# Swapping side chains on a nanobody against a bacterial Se/S carrier-like protein

The target is a bacterial protein annotated as a putative Se/S carrier protein-like domain-containing protein, and the binder is a nanobody. Every structure and every effect on binding described here is computed, not measured.

Target sequence: MKFERYIYLMVRDGLIIFNSVHKVMSAEKYLKSCGVNAKVMPVPRQLSSDCGLALVFPLDELEVTRTVLAEPEYAEHSLYALEAGGEYRLMR

Starting nanobody: QVQLQESGGGLVEAGGSLRLSCLGSGLTSEVYRYGWFRQAPGKEREFVASINRHGTITNYADSVKGRFTISRDNAKNTVYLQMSSLKPEDTAVYYCAGKQLGEPLVWGQGTQVTVSS

Structure prediction before any mutation:
């Protein structure tokens, strides 16, 4: 897959990984109801060789997204930012 | 599917002004940020400006700050680039780009801007 570095200059993507497909689907619905433009996508290969689903969202919506992820149901997650050059960086 | 079409390019004297337009069609509700890029002959394509779909967040390349303004008219599905105080080094093909979540950028065909001294 060819990374297009101009994406970084527009807006970075954020990525959320859960341990459960049910959590991915429910989090997508909840995030959308809060106005976050979230979308389900396959977990990128650099992050896992296993089949799985992740949520992608615009990183400039991070504050609202973190509020949703603070709910007990979603507390177990990994949050990443897409960096220049196509690398995903784990966020705190 | 989103399609973008630029217009408004042309020949202008240094110090002059032009307004570029980028008309979006198709699934424009999927685009949450638009941008302008430019490419001069023999150079890499470079970022010029970007705007979110609400018009509340804008970014500019340092080389154009204070001279160029990006804006949008949601009712017309159009993004504008108002260029003022143009310089010969602004000569380039200008491209509109749209960002859909998790996808590569969607590009327009480009519009030529030529600034004569």
């Amino acid at each position: 897959m060819k990374f297009e570095r101009y994406i970084y200059l527009m807006v970075r993507d954020g990525l959320i990984i859960f341990n459960s497909v049910h959590k991915v689907m429910s989090a997508e619905k909840y995030l959308k109801s809060c106005g976050v433009n979230a979308k389900v996508m396959p977990v990128p290969r650099q992050l896992s060789s296993d089949c799985g689903l992740a949520l992608v969202f615009p990183l400039d919506e991070l504050e609202v997204t973190r509020t949703v992820l603070a709910e007990p149901e979603y507390a177990e997650h990994s949050l990443y930012a897409l960096e220049a050059g196509g690398e995903y960086r784990l966020m705190r | 599917q989103v399609q973008l079409q630029e217009s408004g390019g042309g020949l202008v004297e240094a110090g002059g002004s032009l307004r570029l337009s980028c008309l979006g069609s198709g699934l424009t509700s999927e685009v949450y940020r638009y941008g302008w890029f430019r490419q001069a002959p023999g150079k890499e394509r470079e970022f010029v400006a970007s705007i979110n779909r609400h018009g509340t967040i804008t970014n500019y390349a340092d080389s154009v700050k204070g001279r160029f303004t990006i804006s949008r008219d949601n009712a017309k599905n159009t993004v504008y680039l108002q260029m003022s105080s143009l310089k010969p080094e602004d000569t380039a093909v200008y491209y509109c780009a749209g960002k859909q979540l998790g996808e590569p950028l969607v590009w327009g065909q480009g519009t030529q801007v030529t600034v004569s001294s």

Numbering runs sequentially along each chain, without an antibody scheme. The starting nanobody lays framework residues Phe37, Arg45, Phe47 and Trp107 against the target's Tyr6, Leu9 and Met10, while its Glu44 pairs with target Arg5. In CDR1, Tyr32 and Arg33 cover target Val11, and in CDR2, Arg53 reaches target Asn37. CDR3 supplies Lys99, which forms a salt bridge with target Asp13, along with Leu101 and Leu105. Each variant is built on the best design so far, the incumbent, and compared with it.

1. How do leucine in place of Gly98 and arginine in place of Leu101 rate as changes to predicted binding? Harmful, most likely. Both sit in CDR3, where Gly98 makes no lasting contact and Leu101 nestles against the target's Ala38, Lys39, Val56, Phe57 and Pro58. The variant cannot be placed reliably. A positive charge may suit that largely nonpolar patch poorly, though either swap could be responsible.

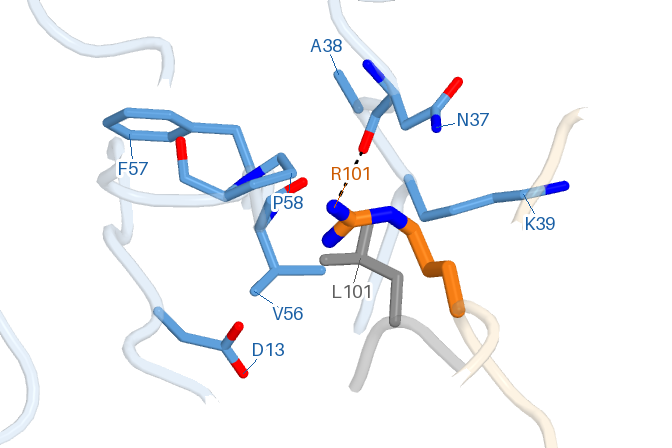
Arginine in place of Leu101 near target Lys39, Val56, Phe57 and Pro58, with the old side chain gray, the new one orange and target residues blue. These views use one predicted model apiece and draw its polar contacts as dashes; the discussion ignores those that don't recur across predictions.

2. With valine in place of Tyr32 and glutamine in place of Arg53, is the nanobody predicted to bind more strongly or more weakly? More strongly, and this becomes the incumbent. Tyr32 lies against target Val11 and Pro58 and hydrogen-bonds to Asp13, whereas the smaller valine touches Asn37. Gln53 keeps arginine's hydrogen bond to Asn37, and the binder's Leu101 gains a backbone hydrogen bond to target Lys39. Removing the ring may let the loops settle, but neither swap can claim the gain alone.

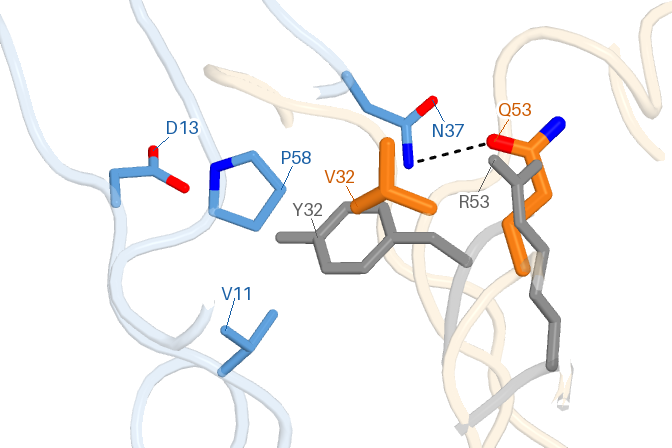
Valine for Tyr32 and glutamine for Arg53, with target Val11, Asp13, Asn37 and Pro58.

3. Do glutamate in place of Gly35 and arginine in place of Gly98 improve the modelled affinity? No, it is far poorer. These glycines, in CDR1 and CDR3, only graze target Met10, and the variant has no trustworthy binding position. There is plausibly too little room for long, charged side chains beside that methionine.

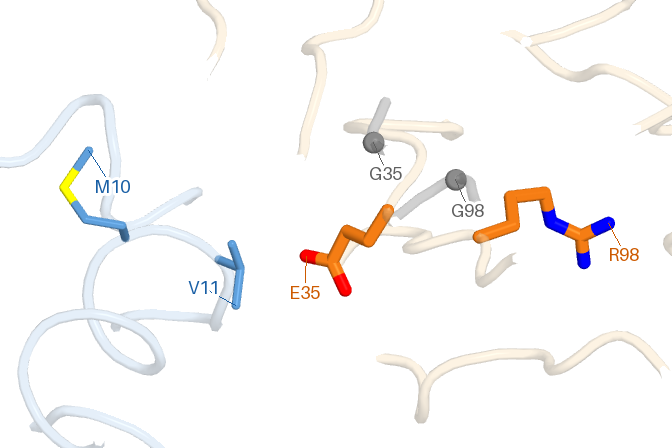
Glutamate for Gly35 and arginine for Gly98, near target Met10 and Val11.

4. How does glutamine in place of Gly102 rate for predicted binding? Beneficial, most likely, and it is carried forward. This CDR3 glycine offers only a backbone hydrogen bond to target Asp13. Glutamine keeps it, adds hydrogen bonds to Asp13 and Tyr88, and rests against Met41 and Val56. A nonpolar stem with an amide tip seems well matched to this mixed surface, enough to outweigh losing the backbone bond from binder Leu101 to target Lys39.

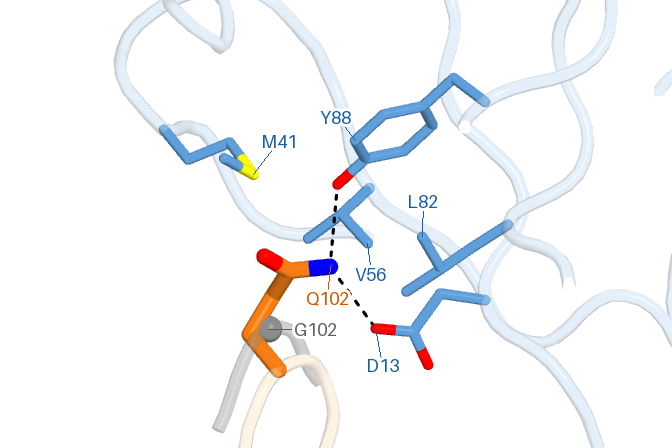
Glutamine for Gly102, among target Asp13, Met41, Val56, Leu82 and Tyr88.

5. Is the variant with tyrosine in place of Glu30 expected to be a stronger binder than the incumbent, or a weaker one? A weaker one. Glu30, in CDR1, brushes the target's Asn37 and Lys39, while tyrosine finds no consistent partner. The glutamate may provide a loose attraction to the lysine that a neutral ring cannot.

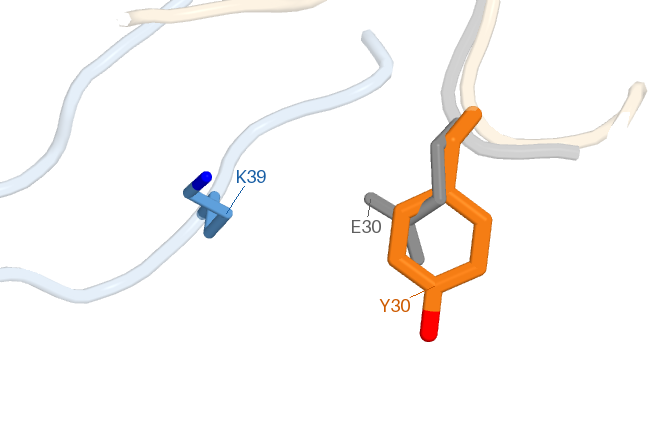
Tyrosine for Glu30, beside target Lys39.

6. Does isoleucine in place of Leu101 give better predicted affinity? No, much poorer. Like leucine, it meets the target's Val56, Phe57 and Pro58, and it also reaches Asn37, so the contacts do not explain the drop. Isoleucine branches closer to the backbone, which could strain CDR3 or make the fit less snug.

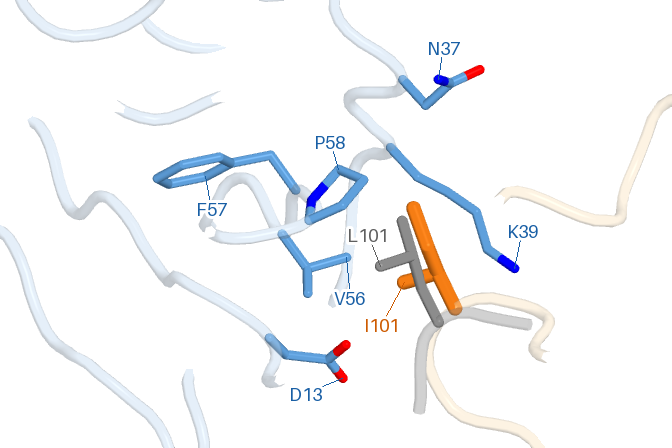
Isoleucine for Leu101, with target Asn37, Val56, Phe57 and Pro58.

7. What do aspartate in place of Arg33 and arginine in place of Gln100 do for computed binding? They most likely help, and both join the incumbent. Asp33 stays against target Met10 and Val11, trading arginine's hydrogen bond to the Met10 backbone for one to the Val11 backbone and giving up a salt bridge with Asp60. Position 100, in CDR3, has no lasting contact before or after. Elsewhere, binder His54 gains a hydrogen bond to target Glu61, and Leu101 recovers its backbone bond to target Lys39. These adjustments may repay the lost bridge, though the two swaps cannot be separated.

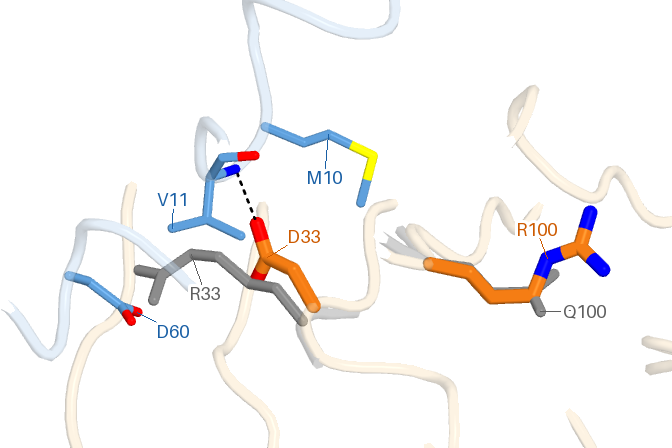
Aspartate for Arg33 and arginine for Gln100, with target Met10, Val11 and Asp60.

8. Do leucine in place of Val32 and glycine in place of Asp33 make a stronger or a weaker predicted binder? A far weaker one. Leucine keeps valine's contacts with target Asn37 and Pro58, but glycine scarcely reaches Met10 and Val11 and lacks aspartate's hydrogen bond. Binder Leu105 also leaves target Tyr6. Stripping the side chain from position 33 may leave a gap, although the larger leucine could contribute too.

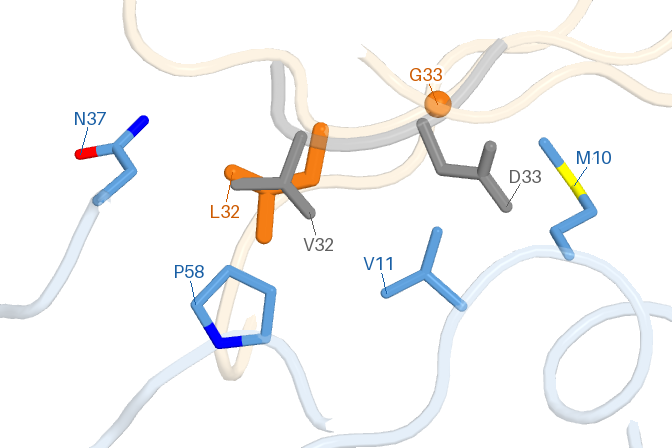
Leucine for Val32 and glycine for Asp33, with target Met10, Val11, Asn37 and Pro58.

9. Is modelled affinity better with alanine in place of Val32 and phenylalanine in place of Leu101? No, it is much poorer. Alanine loses hold of target Asn37 and Pro58. Phenylalanine keeps leucine's neighbours and adds Asn37, but loses the backbone bond to Lys39. The whole nanobody shifts, breaking its Glu44 salt bridge to target Arg5 and bringing its Asp33 near the like-charged target Asp60. New contacts with target Phe3 and Glu61 apparently cannot compensate.

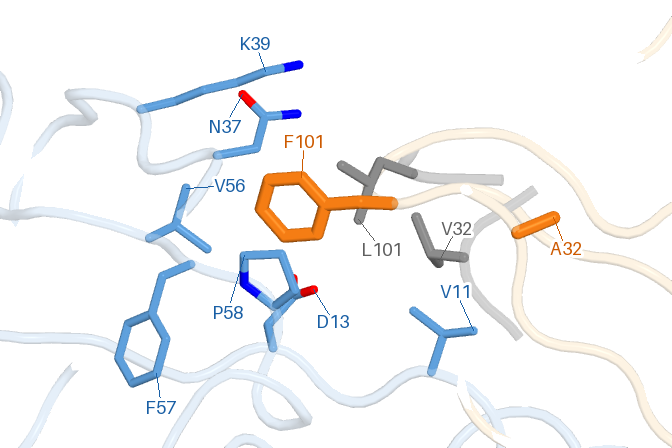
Phenylalanine for Leu101 and alanine for Val32 near target Asn37, Lys39, Val56 and Pro58, with the old binder laid onto the new pose.

10. How does isoleucine in place of Leu101 rate on the present incumbent? Very harmful to predicted binding. It keeps the backbone bond to target Lys39 but loses Phe57. Next door, binder Gln102 loses its backbone bond to target Asp13 and its bond to Tyr88, and binder Ser29 releases target Asn37. Despite a new salt bridge from binder Glu103 to target Lys39, this second setback suggests that leucine's exact shape matters.

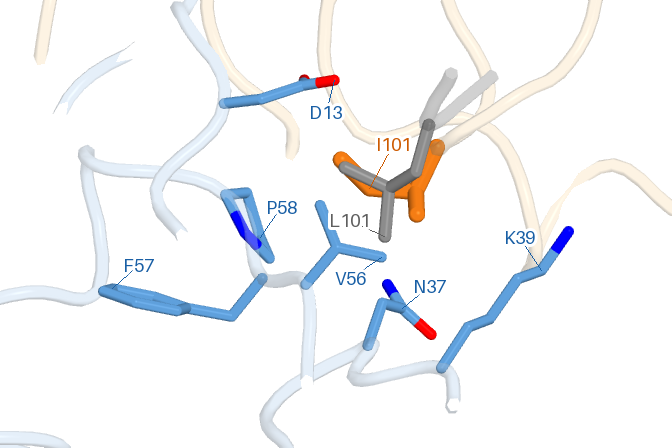
Isoleucine for Leu101, with target Asp13, Lys39, Val56, Phe57 and Pro58.

11. With aspartate in place of Tyr34 and proline in place of Asn52, is binding expected to be stronger or weaker? Far weaker. Tyr34, in CDR1, only skims target Met10, while Asn52, in CDR2, hydrogen-bonds to target Asp60. The variant's placement is too uncertain to read contacts from. Proline cannot donate that bond, and replacing the tyrosine with a charge might unsettle the nanobody's own fold.

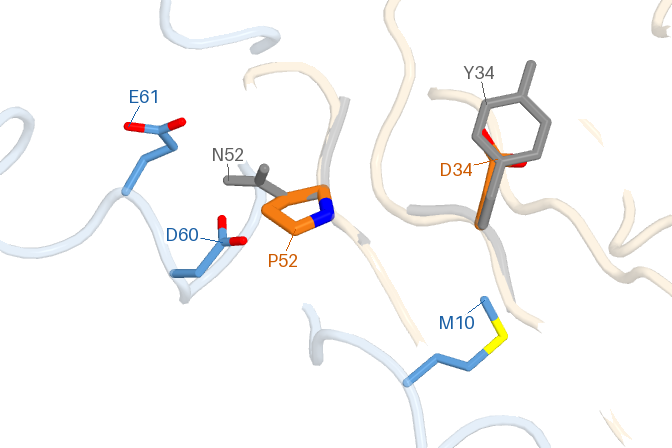
Proline for Asn52 and aspartate for Tyr34 near target Met10, Asp60 and Glu61, with the variant laid onto the earlier design's pose.

12. Do leucine in place of Val32 and valine in place of Leu105 raise the computed affinity? No, they lower it sharply. Leu32 adds target Val11 to valine's contacts, but in CDR3, Val105 retains only Ile7 from leucine's patch of Tyr6, Ile7 and Met10. The binder's Glu44 salt bridge and Ser29 hydrogen bond also go. Valine may be too short to cover the helix, though leucine at 32 has now featured in two large losses.

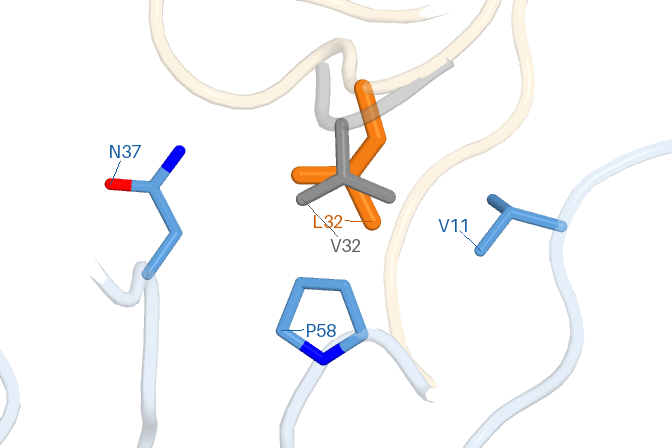
Leucine for Val32, with target Val11, Asn37 and Pro58.

13. How do proline in place of Val32 and arginine in place of Asn52 rate for predicted binding? Very harmful, most likely. Valine's contacts with target Asn37 and Pro58 and asparagine's bond to Asp60 give way to a complex with no dependable arrangement. Arginine might seem a natural partner for Asp60, but it may be too long here, or proline may distort CDR1.

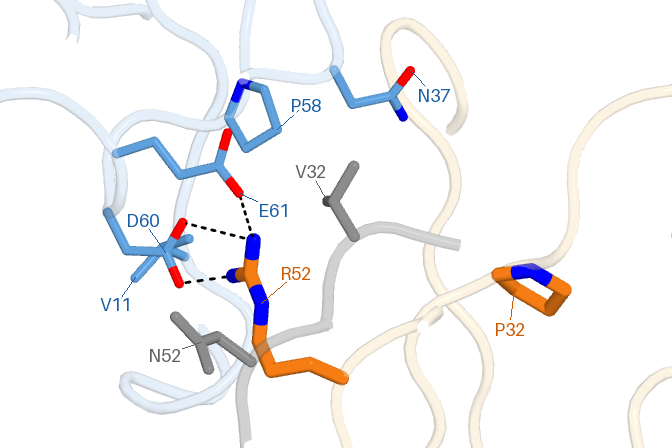
Arginine for Asn52 and proline for Val32, with target Asn37, Pro58, Asp60 and Glu61.

14. Do tryptophan in place of Asp33 and methionine in place of Leu101 give a stronger or a weaker modelled binder? A much weaker one, with no convincing placement. The swaps disturb two anchors at once, aspartate against target Met10 and Val11, and leucine against Lys39, Val56, Phe57 and Pro58. Tryptophan may be too bulky, and flexible methionine may fill leucine's space less well.

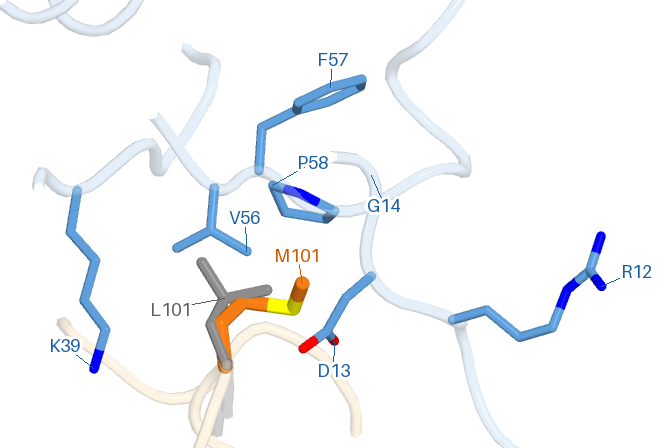
Methionine for Leu101 near target Lys39, Val56, Phe57 and Pro58, with the variant laid onto the earlier design's pose.

15. Does histidine in place of Ile57 give better predicted affinity? No, far poorer. This CDR2 isoleucine leans against target Asp60, and with histidine the nanobody cannot be positioned with confidence. One modest contact hardly explains so large a loss, so isoleucine may also help to shape CDR2.

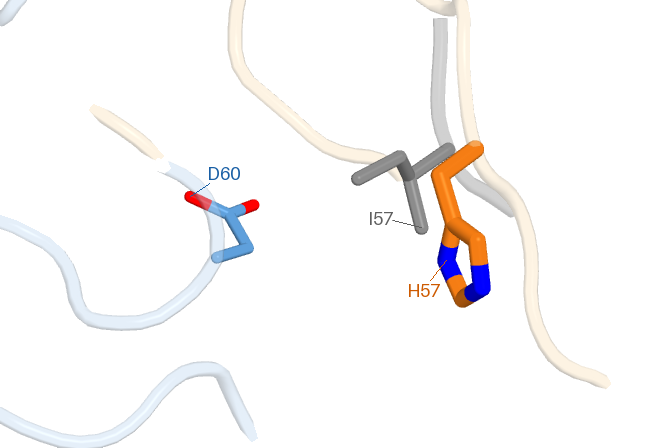
Histidine for Ile57 beside target Asp60, with the variant laid onto the earlier design's pose.

16. How do glycine in place of Ser29 and tyrosine in place of Asp33 rate for computed binding? Very harmful, most likely. Gly29, in CDR1, keeps serine's backbone bond to target Asn37. Tyr33 still covers target Met10 and Val11, and exchanges the Val11 backbone bond for contact and a hydrogen bond with Asp60. Binder Glu103 even gains a salt bridge to target Lys39. The contacts leave the loss unexplained, though a looser or more crowded CDR1 is possible.

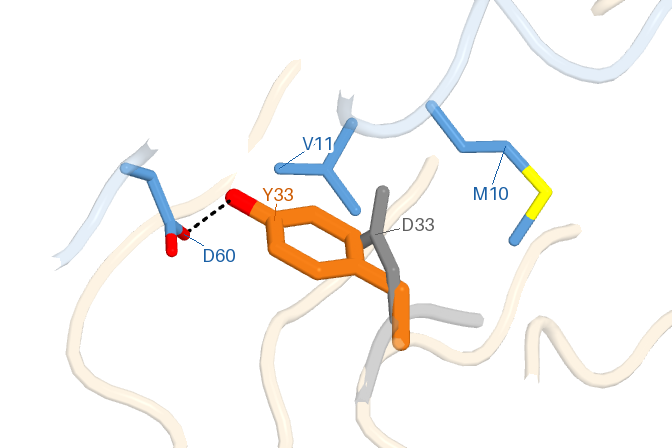
Tyrosine for Asp33, with target Met10, Val11 and Asp60.

The best design is variant 7, which carries Val32, Asp33, Gln53, Arg100 and Gln102. It is predicted to bind far better than the starting nanobody, through a confidently modelled interface.

Final nanobody: QVQLQESGGGLVEAGGSLRLSCLGSGLTSEVVDYGWFRQAPGKEREFVASINQHGTITNYADSVKGRFTISRDNAKNTVYLQMSSLKPEDTAVYYCAGKRLQEPLVWGQGTQVTVSS

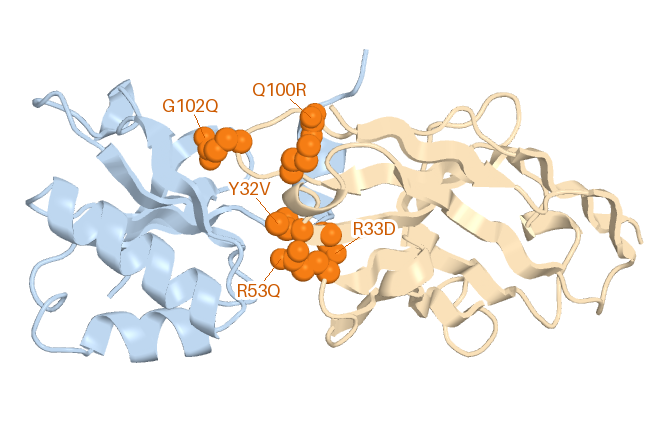
The whole final complex, with the target pale blue, the binder pale orange and the side chains that differ from the start as orange spheres.

So what does this target want? The predictions favor nonpolar cover for its Tyr6, Ile7, Leu9 and Met10, supplied by the binder's Phe37, Phe47, Leu105 and Trp107, with binder Glu44 and Lys99 pairing with target Arg5 and Asp13. In CDR3 they favor leucine at 101, against target Val56, Phe57 and Pro58, and glutamine at 102, bonding to target Asp13 and Tyr88. That glutamine is the only gain traced to a single swap.

In CDR1 they favor compact valine at 32 and aspartate at 33, though both arrived with other swaps, and glutamate over tyrosine at 30. In CDR2 they favor keeping Asn52 and Ile57 beside target Asp60. The clearest swaps to avoid are isoleucine at 101 and histidine at 57. Paired swaps also caution against large side chains at Gly35 and Gly98, aromatic rings at 33 and a shorter residue at 105.